Client: A tryptophan at the very end of the chain forms part of the site on my target, a DUF1795 domain-containing protein from Nocardioidaceae.

Target: MTTSGTPSLSLAVPRRWATFDDPAPGVALVSRAPTPTPSGFTPELTLRTGPVDAPTLADWRREAMAALALQLDDLEVEDTDEVDLDGEPVGYARFSHLIGGIDVVCDQWAWLRGGIGVTLTGTVARVDYADYADLFEDVAATVRTGGGVSARAPGSAPPAGARW

Starting minibinder: MEIIKTKNGELEVVEVEVDDDSSPEENMLGLYVSLYLPAQPDIVNEESFKKIYKEGIEKGKKFIEELKK

Predicted starting complex, target first:
């Protein structure tokens, strides 16, 4: 059995959403609902990947949330947890902030494997959160990290200080 | 094409590549862009997405350059 190529991951995204593949370094996927809600905000899923220098999942997520607090308007962390998804420890956070005056809520899940971090973020207007929270959780449950490959590809030493 | 049915609709499995060689500056830029895009109401197709992504990259580079000072 021969395997080759880059490490990969997979997830399942809503079929009716518009999905944009690999739009930026470290942004693996963006998927946007087909229509905005009556709030005027369009629900969005964002998948990011990249090297992580922090020694543990908990350290990584604490540092990442502190960095987000410096960048986002009116950030409030509503919940944090570490959950087990399909036998894998996953960092979870729900936080809110303002986008163009709209109060939005984000559900975020984070996986750390082999020095590579993956985050999935679902963003929606607060008034719609109850309608989308289960969908975001369903998508998070489909994320598969490293299932088809056994080792990270060789490369240079990772740069220090990835914070996300 | 693999479809997963849920009570919240049908999900379609996609595979994406993990990029494990991004520099810290590239990762910061990607973070900036990932926070910029949801704020943009004019993303309605691939063309507007690419245009607005390019704007986010330009603004992100300026933001990062100001942090260096």
């Amino acid at each position: 059995m021969t395997t080759s190529g880059t490490p990969s991951l997979s997830l399942a995204v809503p079929r009716r959403w518009a999905t944009f593949d690999d739009p930026a370094p470290g942004v693996a996927l963006v998927s946007r609902a087909p229509t905005p809600t009556p709030s005027g905000f369009t629900p969005e899923l964002t998948l990011r990947t990249g090297p992580v220098d922090a020694p543990t999942l908990a350290d990584w997520r604490r540092e990442a949330m502190a960095a987000l607090a410096l960048q986002l308007d009116d950030l409030e962390v509503e919940d944090t947890d570490e959950v087990d998804l399909d036998g894998e420890p996953v960092g979870y956070a729900r936080f809110s902030h303002l986008i163009g005056g709209i109060d939005v809520v984000c559900d975020q899940w984070a996986w750390l494997r082999g020095g590579i971090g993956v985050t999935l973020t679902g963003t929606v207007a607060r008034v719609d959160y109850a309608d989308y929270a289960d969908l975001f959780e369903d998508v998070a449950a489909t994320v598969r990290t490293g299932g088809g490959v056994s080792a990270r590809a060789p490369g240079s030493a990772p740069p220090a200080g990835a914070r996300w | 094409m693999e479809i997963i049915k849920t009570k919240n609709g049908e999900l379609e499995v996609v595979e994406v590549e993990v990029d494990d060689d991004s520099s810290p500056e590239e990762n910061m830029l990607g973070l900036y862009v990932s926070l910029y895009l949801p704020a943009q109401p004019d993303i309605v197709n691939e063309e507007s997405f690419k245009k607005i992504y390019k704007e986010g990259i330009e603004k992100g580079k300026k933001f990062i350059e100001e942090l260096k000072k």

Consultant: Every structure and outcome here is computed, and none is measured. Mutated residues are the binder's, and the partners they touch are the target's.

Client: Take histidine in place of Leu11, lysine in place of Glu12 and isoleucine in place of Pro24. Leu11 touches Ala12 through Pro14, Asp138 and Val139; Glu12 meets Val13 and Arg15; Pro24 meets Pro159. Are they worth keeping?

Consultant: Not especially; predicted binding barely changes, so the start stays. His11 loses Asp138 and Val139, and Ile24 has no steady partner. Lys12 adds hydrogen bonds to Thr19 and the target backbone, perhaps compensating.

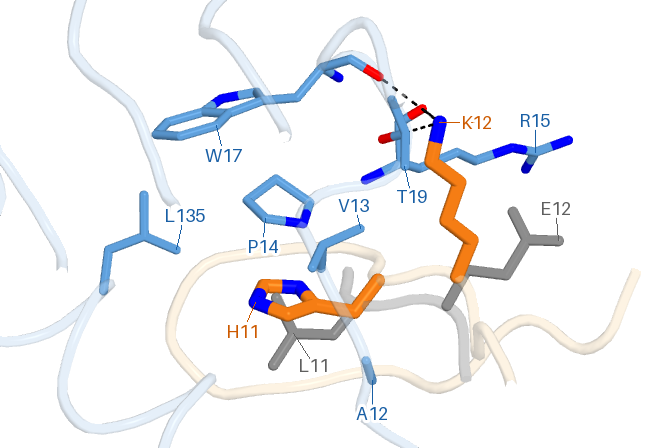
His11 and Lys12 near target Val13, Arg15 and Thr19, with old side chains gray, new ones orange and target residues blue. In every panel, a dashed line is a polar contact in that particular model; only those that persist from model to model count as bonds in the text.

Client: What would you expect from serine in place of Asp20, which salt-bridges Arg152, and lysine in place of Pro24, beside Pro159?

Consultant: Probably no change in binding, so neither stays. The salt bridge disappears and both newcomers only graze the target, suggesting that bridge is dispensable.

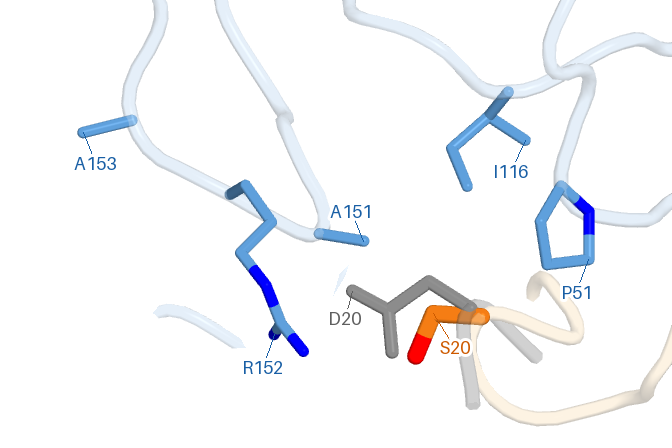
Serine in place of Asp20, near target Pro51, Ile116 and Arg152.

Client: Leu31 rests against Arg48 and Trp164, while Met1 brushes Arg15 and Asn45 brushes Phe20. Would tryptophan in place of Met1, glycine in place of Leu31 and leucine in place of Asn45 cost grip?

Consultant: Yes, the predicted grip loosens, and they are dropped. The binder cannot be placed reliably, leaving its contacts unknown. Glycine may remove packing and destabilise the first helix.

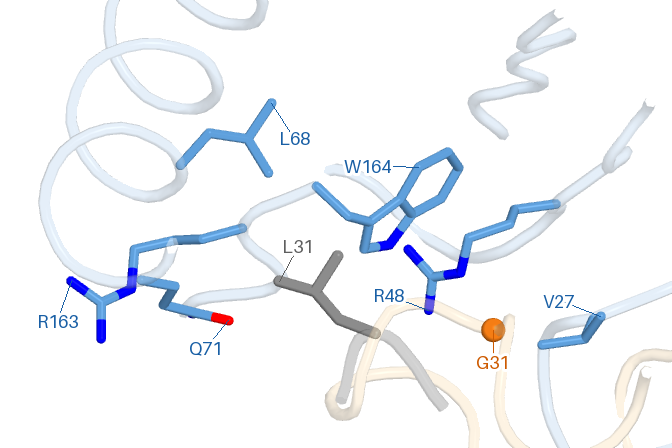
Glycine in place of Leu31, overlaid on the earlier pose near target Arg48 and Trp164.

Client: Categorise glutamine in place of Pro38, which contacts Phe41 and Glu44, with aspartate in place of Asn45, near Phe20.

Consultant: Affinity-enhancing, as predicted, making this the best design so far. Gln38 keeps those partners, reaches Ile99 and hydrogen-bonds to Glu44, which proline's side chain cannot do. Asp45 still only brushes Phe20, so glutamine seems the likelier contributor, though neither is isolated.

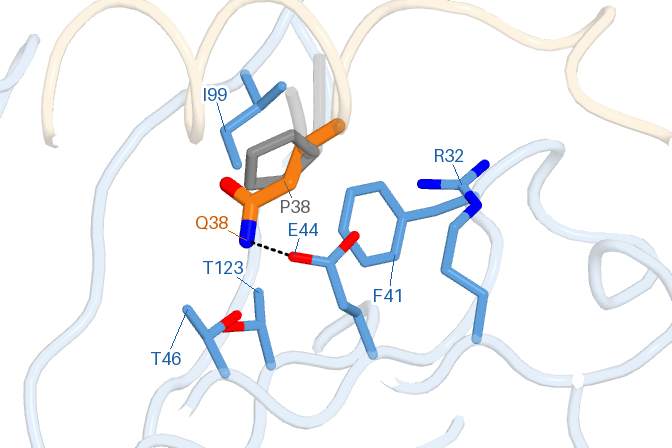
Glutamine in place of Pro38, near target Phe41, Glu44 and Ile99.

Client: Is isoleucine in place of Met28, which grazes Gln71, expected to increase affinity?

Consultant: No change is expected, and methionine stays. Ile28 finds no lasting contact, and there is apparently little to lose.

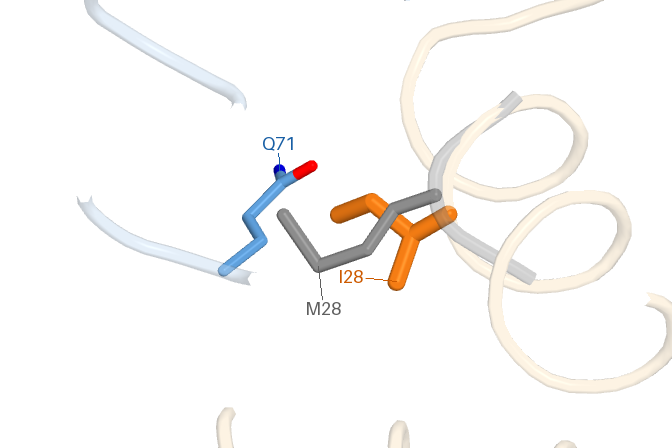
Isoleucine in place of Met28, near target Gln71.

Client: Gly30's backbone hydrogen-bonds to Arg48, and Ala39 skims Ile99. What is your verdict on glutamate in place of Gly30 with valine in place of Ala39?

Consultant: Very unfavourable; modelled binding falls sharply, and both are discarded. Glu30 meets Gly26 and Val27 but loses the Arg48 bond, while Val39 leans on Ile99. A side chain at position 30 may obstruct the helix's close approach.

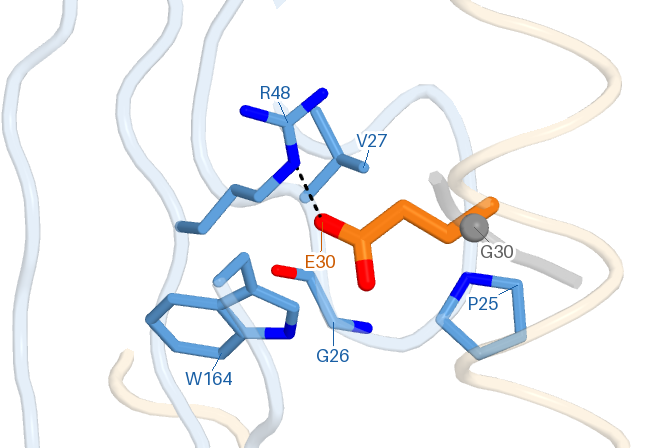
Glutamate in place of Gly30, near target Gly26, Val27 and Arg48.

Client: Asn27 touches Trp164 and has a backbone hydrogen bond with Arg48. Is glutamine in place of Asn27 worth adopting?

Consultant: Yes, predicted binding improves, and it carries forward. Gln27 retains those contacts and adds hydrogen bonds to Arg48, Trp164 and Thr49's backbone. The extra methylene probably brings its amide within reach.

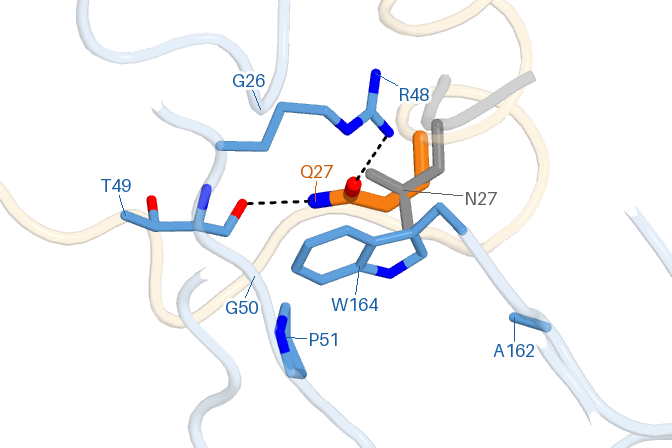
Glutamine in place of Asn27, near target Arg48, Thr49 and Trp164.

Client: Glu15 lightly touches Leu9 and Ser10, as Glu26 does Pro25. What should methionine in place of Glu15 and aspartate in place of Glu26 do to binding?

Consultant: Nothing much is predicted, so neither stays. Met15 settles against Ser10 and Asp26 against Pro25, contacts that may be too peripheral to matter.

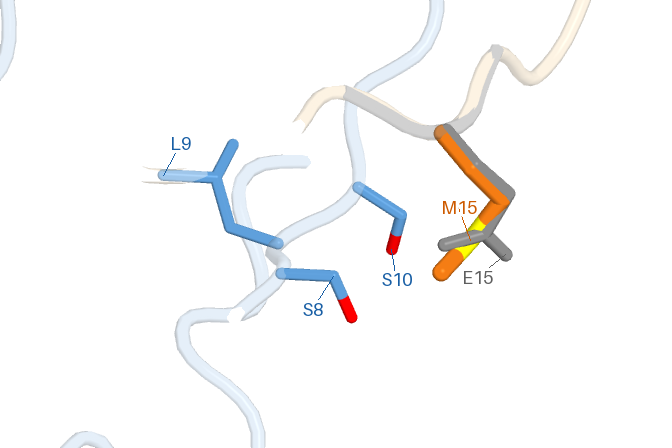
Methionine in place of Glu15, near target Leu9 and Ser10.

Client: Would the binder lose grip with valine in place of Gly30, Arg48's partner, and tryptophan in place of Phe49, which lies against Phe20 and Pro23?

Consultant: Yes, its computed grip loosens greatly, so both go. Val30 contacts Ala24, Pro25 and Val27 without the Arg48 bond, and Trp49 loses Pro23. Crowding at position 30 is again plausible, though tryptophan may share the blame.

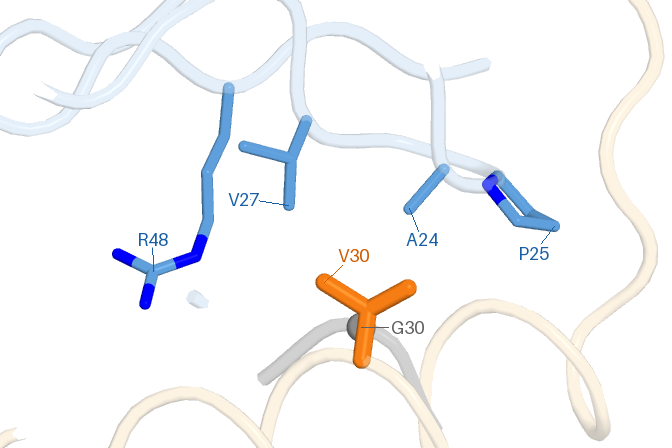
Valine in place of Gly30, near target Ala24, Pro25, Val27 and Arg48.

Client: Categorise alanine in place of Val16, proline in place of Asp42 and serine in place of Val44. Val16 contacts Leu9, Ala28 and Leu29; the others lack steady partners.

Consultant: Predicted to enhance affinity, and all carry forward. Ala16 keeps only Leu9, including their backbone pairing, and Ser44 remains unengaged. Pro42 nestles against Pro34, Thr35 and Pro36, possibly adding packing while stiffening its own loop, but the credit belongs to the set.

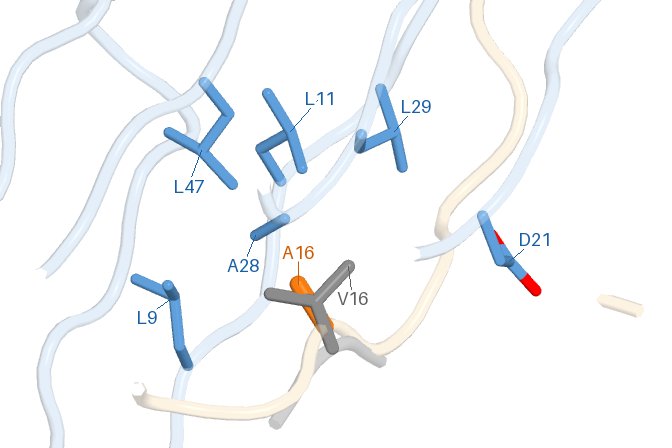
Alanine in place of Val16, near target Leu9, Ala28 and Leu29.

Client: Glu12 meets Val13 and Arg15, Leu31 now contacts Leu68 and Gln71, and Asp45 grazes Phe20. Should arginine in place of Glu12, with alanine in place of both Leu31 and Asp45, increase affinity?

Consultant: No; a decrease is expected, and none stays. Arg12 gains a hydrogen bond to Thr19, but Ala31 merely skims Arg48 and Ala45 disengages. Lost bulk at position 31 would fit the earlier glycine design too.

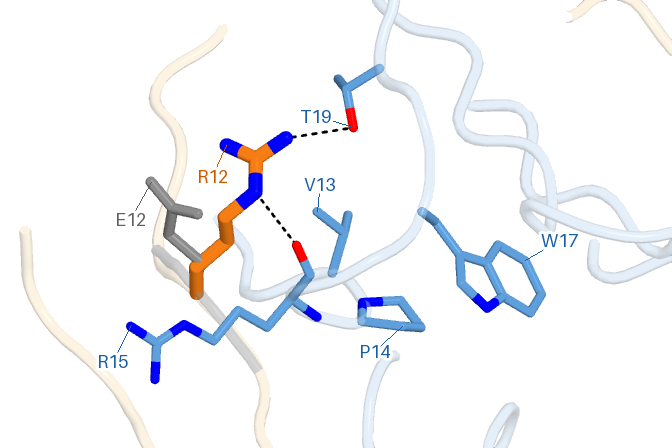
Arginine in place of Glu12, near target Val13, Arg15 and Thr19.

Client: Ile43 brushes Ala18, Phe20 and Arg32, and Tyr53 rests on Pro23. Your verdict on valine in place of Ile43 with serine in place of Tyr53?

Consultant: Favourable; predicted binding rises, giving the best design so far. Val43 stays marginal and Ser53 still touches Pro23. Elsewhere, binder Glu12 gains a salt bridge with Arg15. Smaller residues may let the binder settle, but the local contacts do not explain the gain.

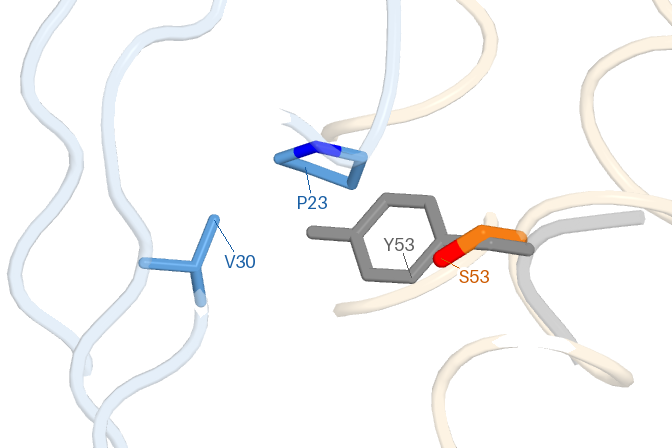
Serine in place of Tyr53, near target Pro23 and Val30.

Client: Gln27 engages Arg48, Thr49 and Trp164, and Met28 skims Gln71. Are methionine in place of Gln27 and isoleucine in place of Met28 worth keeping?

Consultant: Not especially; computed binding hardly moves, so neither is kept. Met27 loses the amide's hydrogen bonds but lies against Gly26, Gly50 and Trp164, while Ile28 reaches Ala162. Packing may offset the lost bonds.

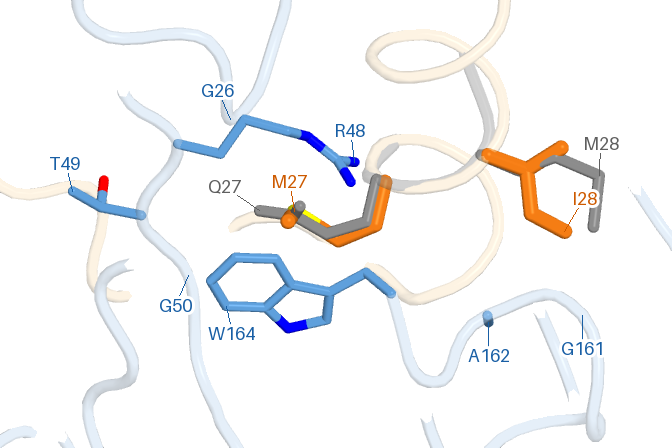
Methionine in place of Gln27 and isoleucine in place of Met28, near target Arg48, Ala162 and Trp164.

Client: What do you expect from glutamine in place of Leu31, against Leu68 and Gln71, and isoleucine in place of Val43, grazing Ala18 and Phe20?

Consultant: Probably nothing for predicted binding; both are left out. Gln31 trades its packing for a hydrogen bond to Arg48, perhaps an even exchange, and Ile43 contacts Phe20 and Arg32.

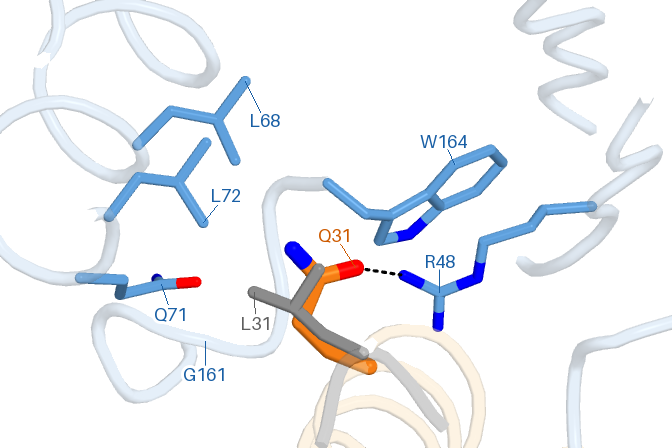
Glutamine in place of Leu31, near target Arg48, Leu68 and Gln71.

Client: Would grip suffer with methionine in place of Gln27, bonded to Arg48 and Thr49, and valine in place of Ser44, which brushes Ala18 and Phe20?

Consultant: No, modelled grip holds level, and the best design so far stands. Val44 remains peripheral. Met27 keeps the backbone bond with Arg48 and again seems to compensate through packing.

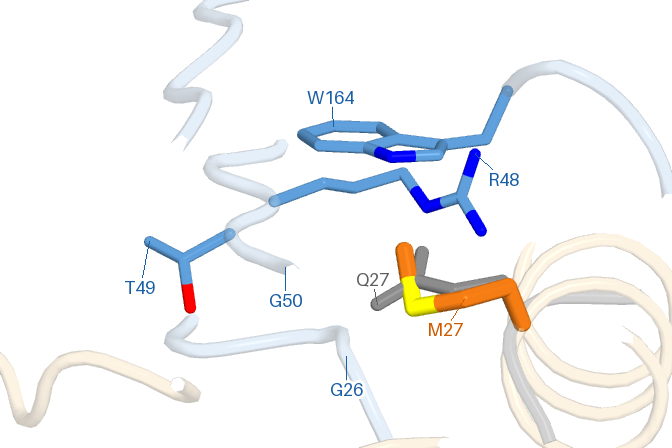
Methionine in place of Gln27, near target Gly26, Gly50 and Trp164.

Client: Categorise phenylalanine in place of Glu12, which pairs with Val13's backbone and salt-bridges Arg15.

Consultant: Affinity-neutral by prediction, so glutamate stays. Phe12 loses the bridge but preserves the pairing and still touches Arg15, suggesting the charge is optional.

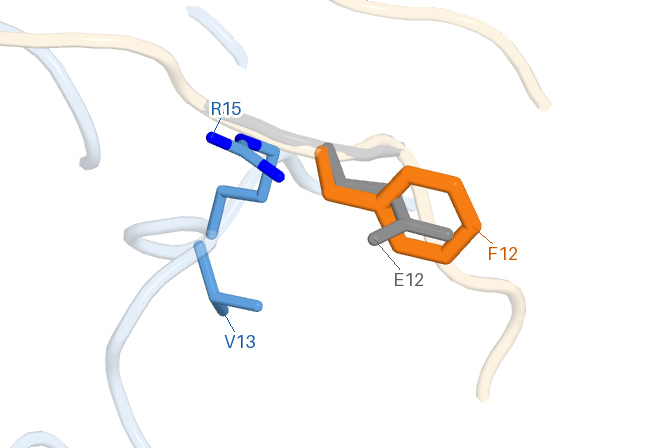
Phenylalanine in place of Glu12, near target Val13 and Arg15.

Client: Is isoleucine in place of Leu31, the neighbour of Leu68 and Gln71, expected to raise affinity?

Consultant: No change is expected, and leucine stays. Ile31 contacts Arg48, Gln71 and Trp164, so similar bulk apparently serves equally well.

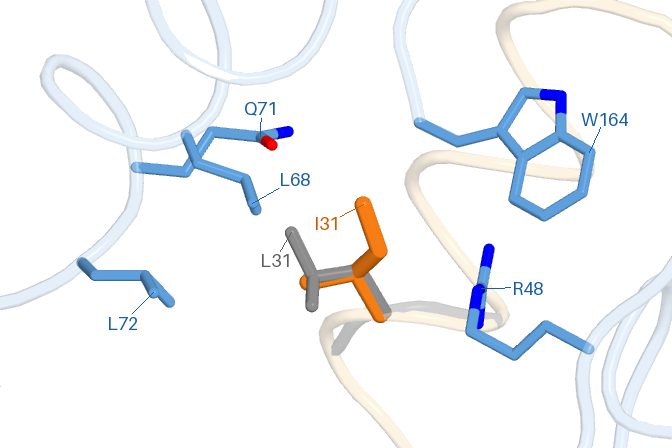
Isoleucine in place of Leu31, near target Arg48, Gln71 and Trp164.

Client: Which design is best overall?

Consultant: The one carrying Ala16, Gln27, Gln38, Pro42, Val43, Ser44, Asp45 and Ser53. It has a confidently modelled interface and is predicted to bind far better than the start.

Its sequence: MEIIKTKNGELEVVEAEVDDDSSPEEQMLGLYVSLYLQAQPPVSDEESFKKISKEGIEKGKKFIEELKK

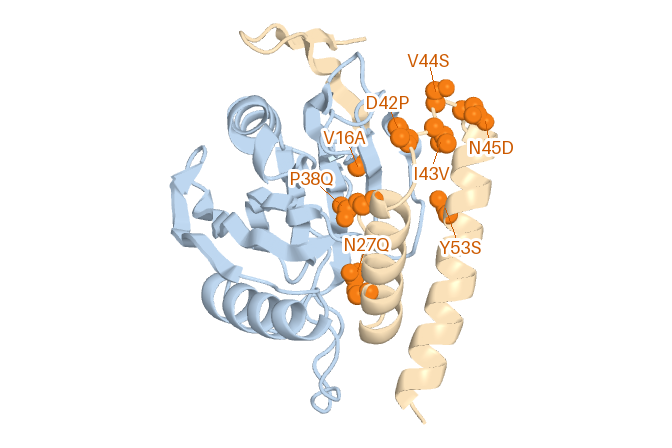
The final complex, with the target pale blue, the binder pale orange and mutated side chains as orange spheres.

Client: So what does this target want from a binder?

Consultant: The predictions favour a binder strand whose positions 10, 12, 14 and 16 pair with the backbone of target Arg15, Val13, Leu11 and Leu9. Side chains can vary at 12 and 16, while binder Leu11 supplies hydrophobic contact with Pro14 and Val139.

On the first helix, they favour reach: glutamine or methionine at 27 beside Arg48 and Trp164, and glutamine at 38 bonding to Glu44. Position 31 accepts leucine, isoleucine or glutamine. Further along, they favour proline at 42 against the target's Pro34 loop, and phenylalanine at 49 across Phe20 and Pro23, with serine sufficient at 53.

They argue against replacing Gly30 with a larger residue or shrinking Leu31 to alanine or glycine, although both warnings come from designs with several mutations.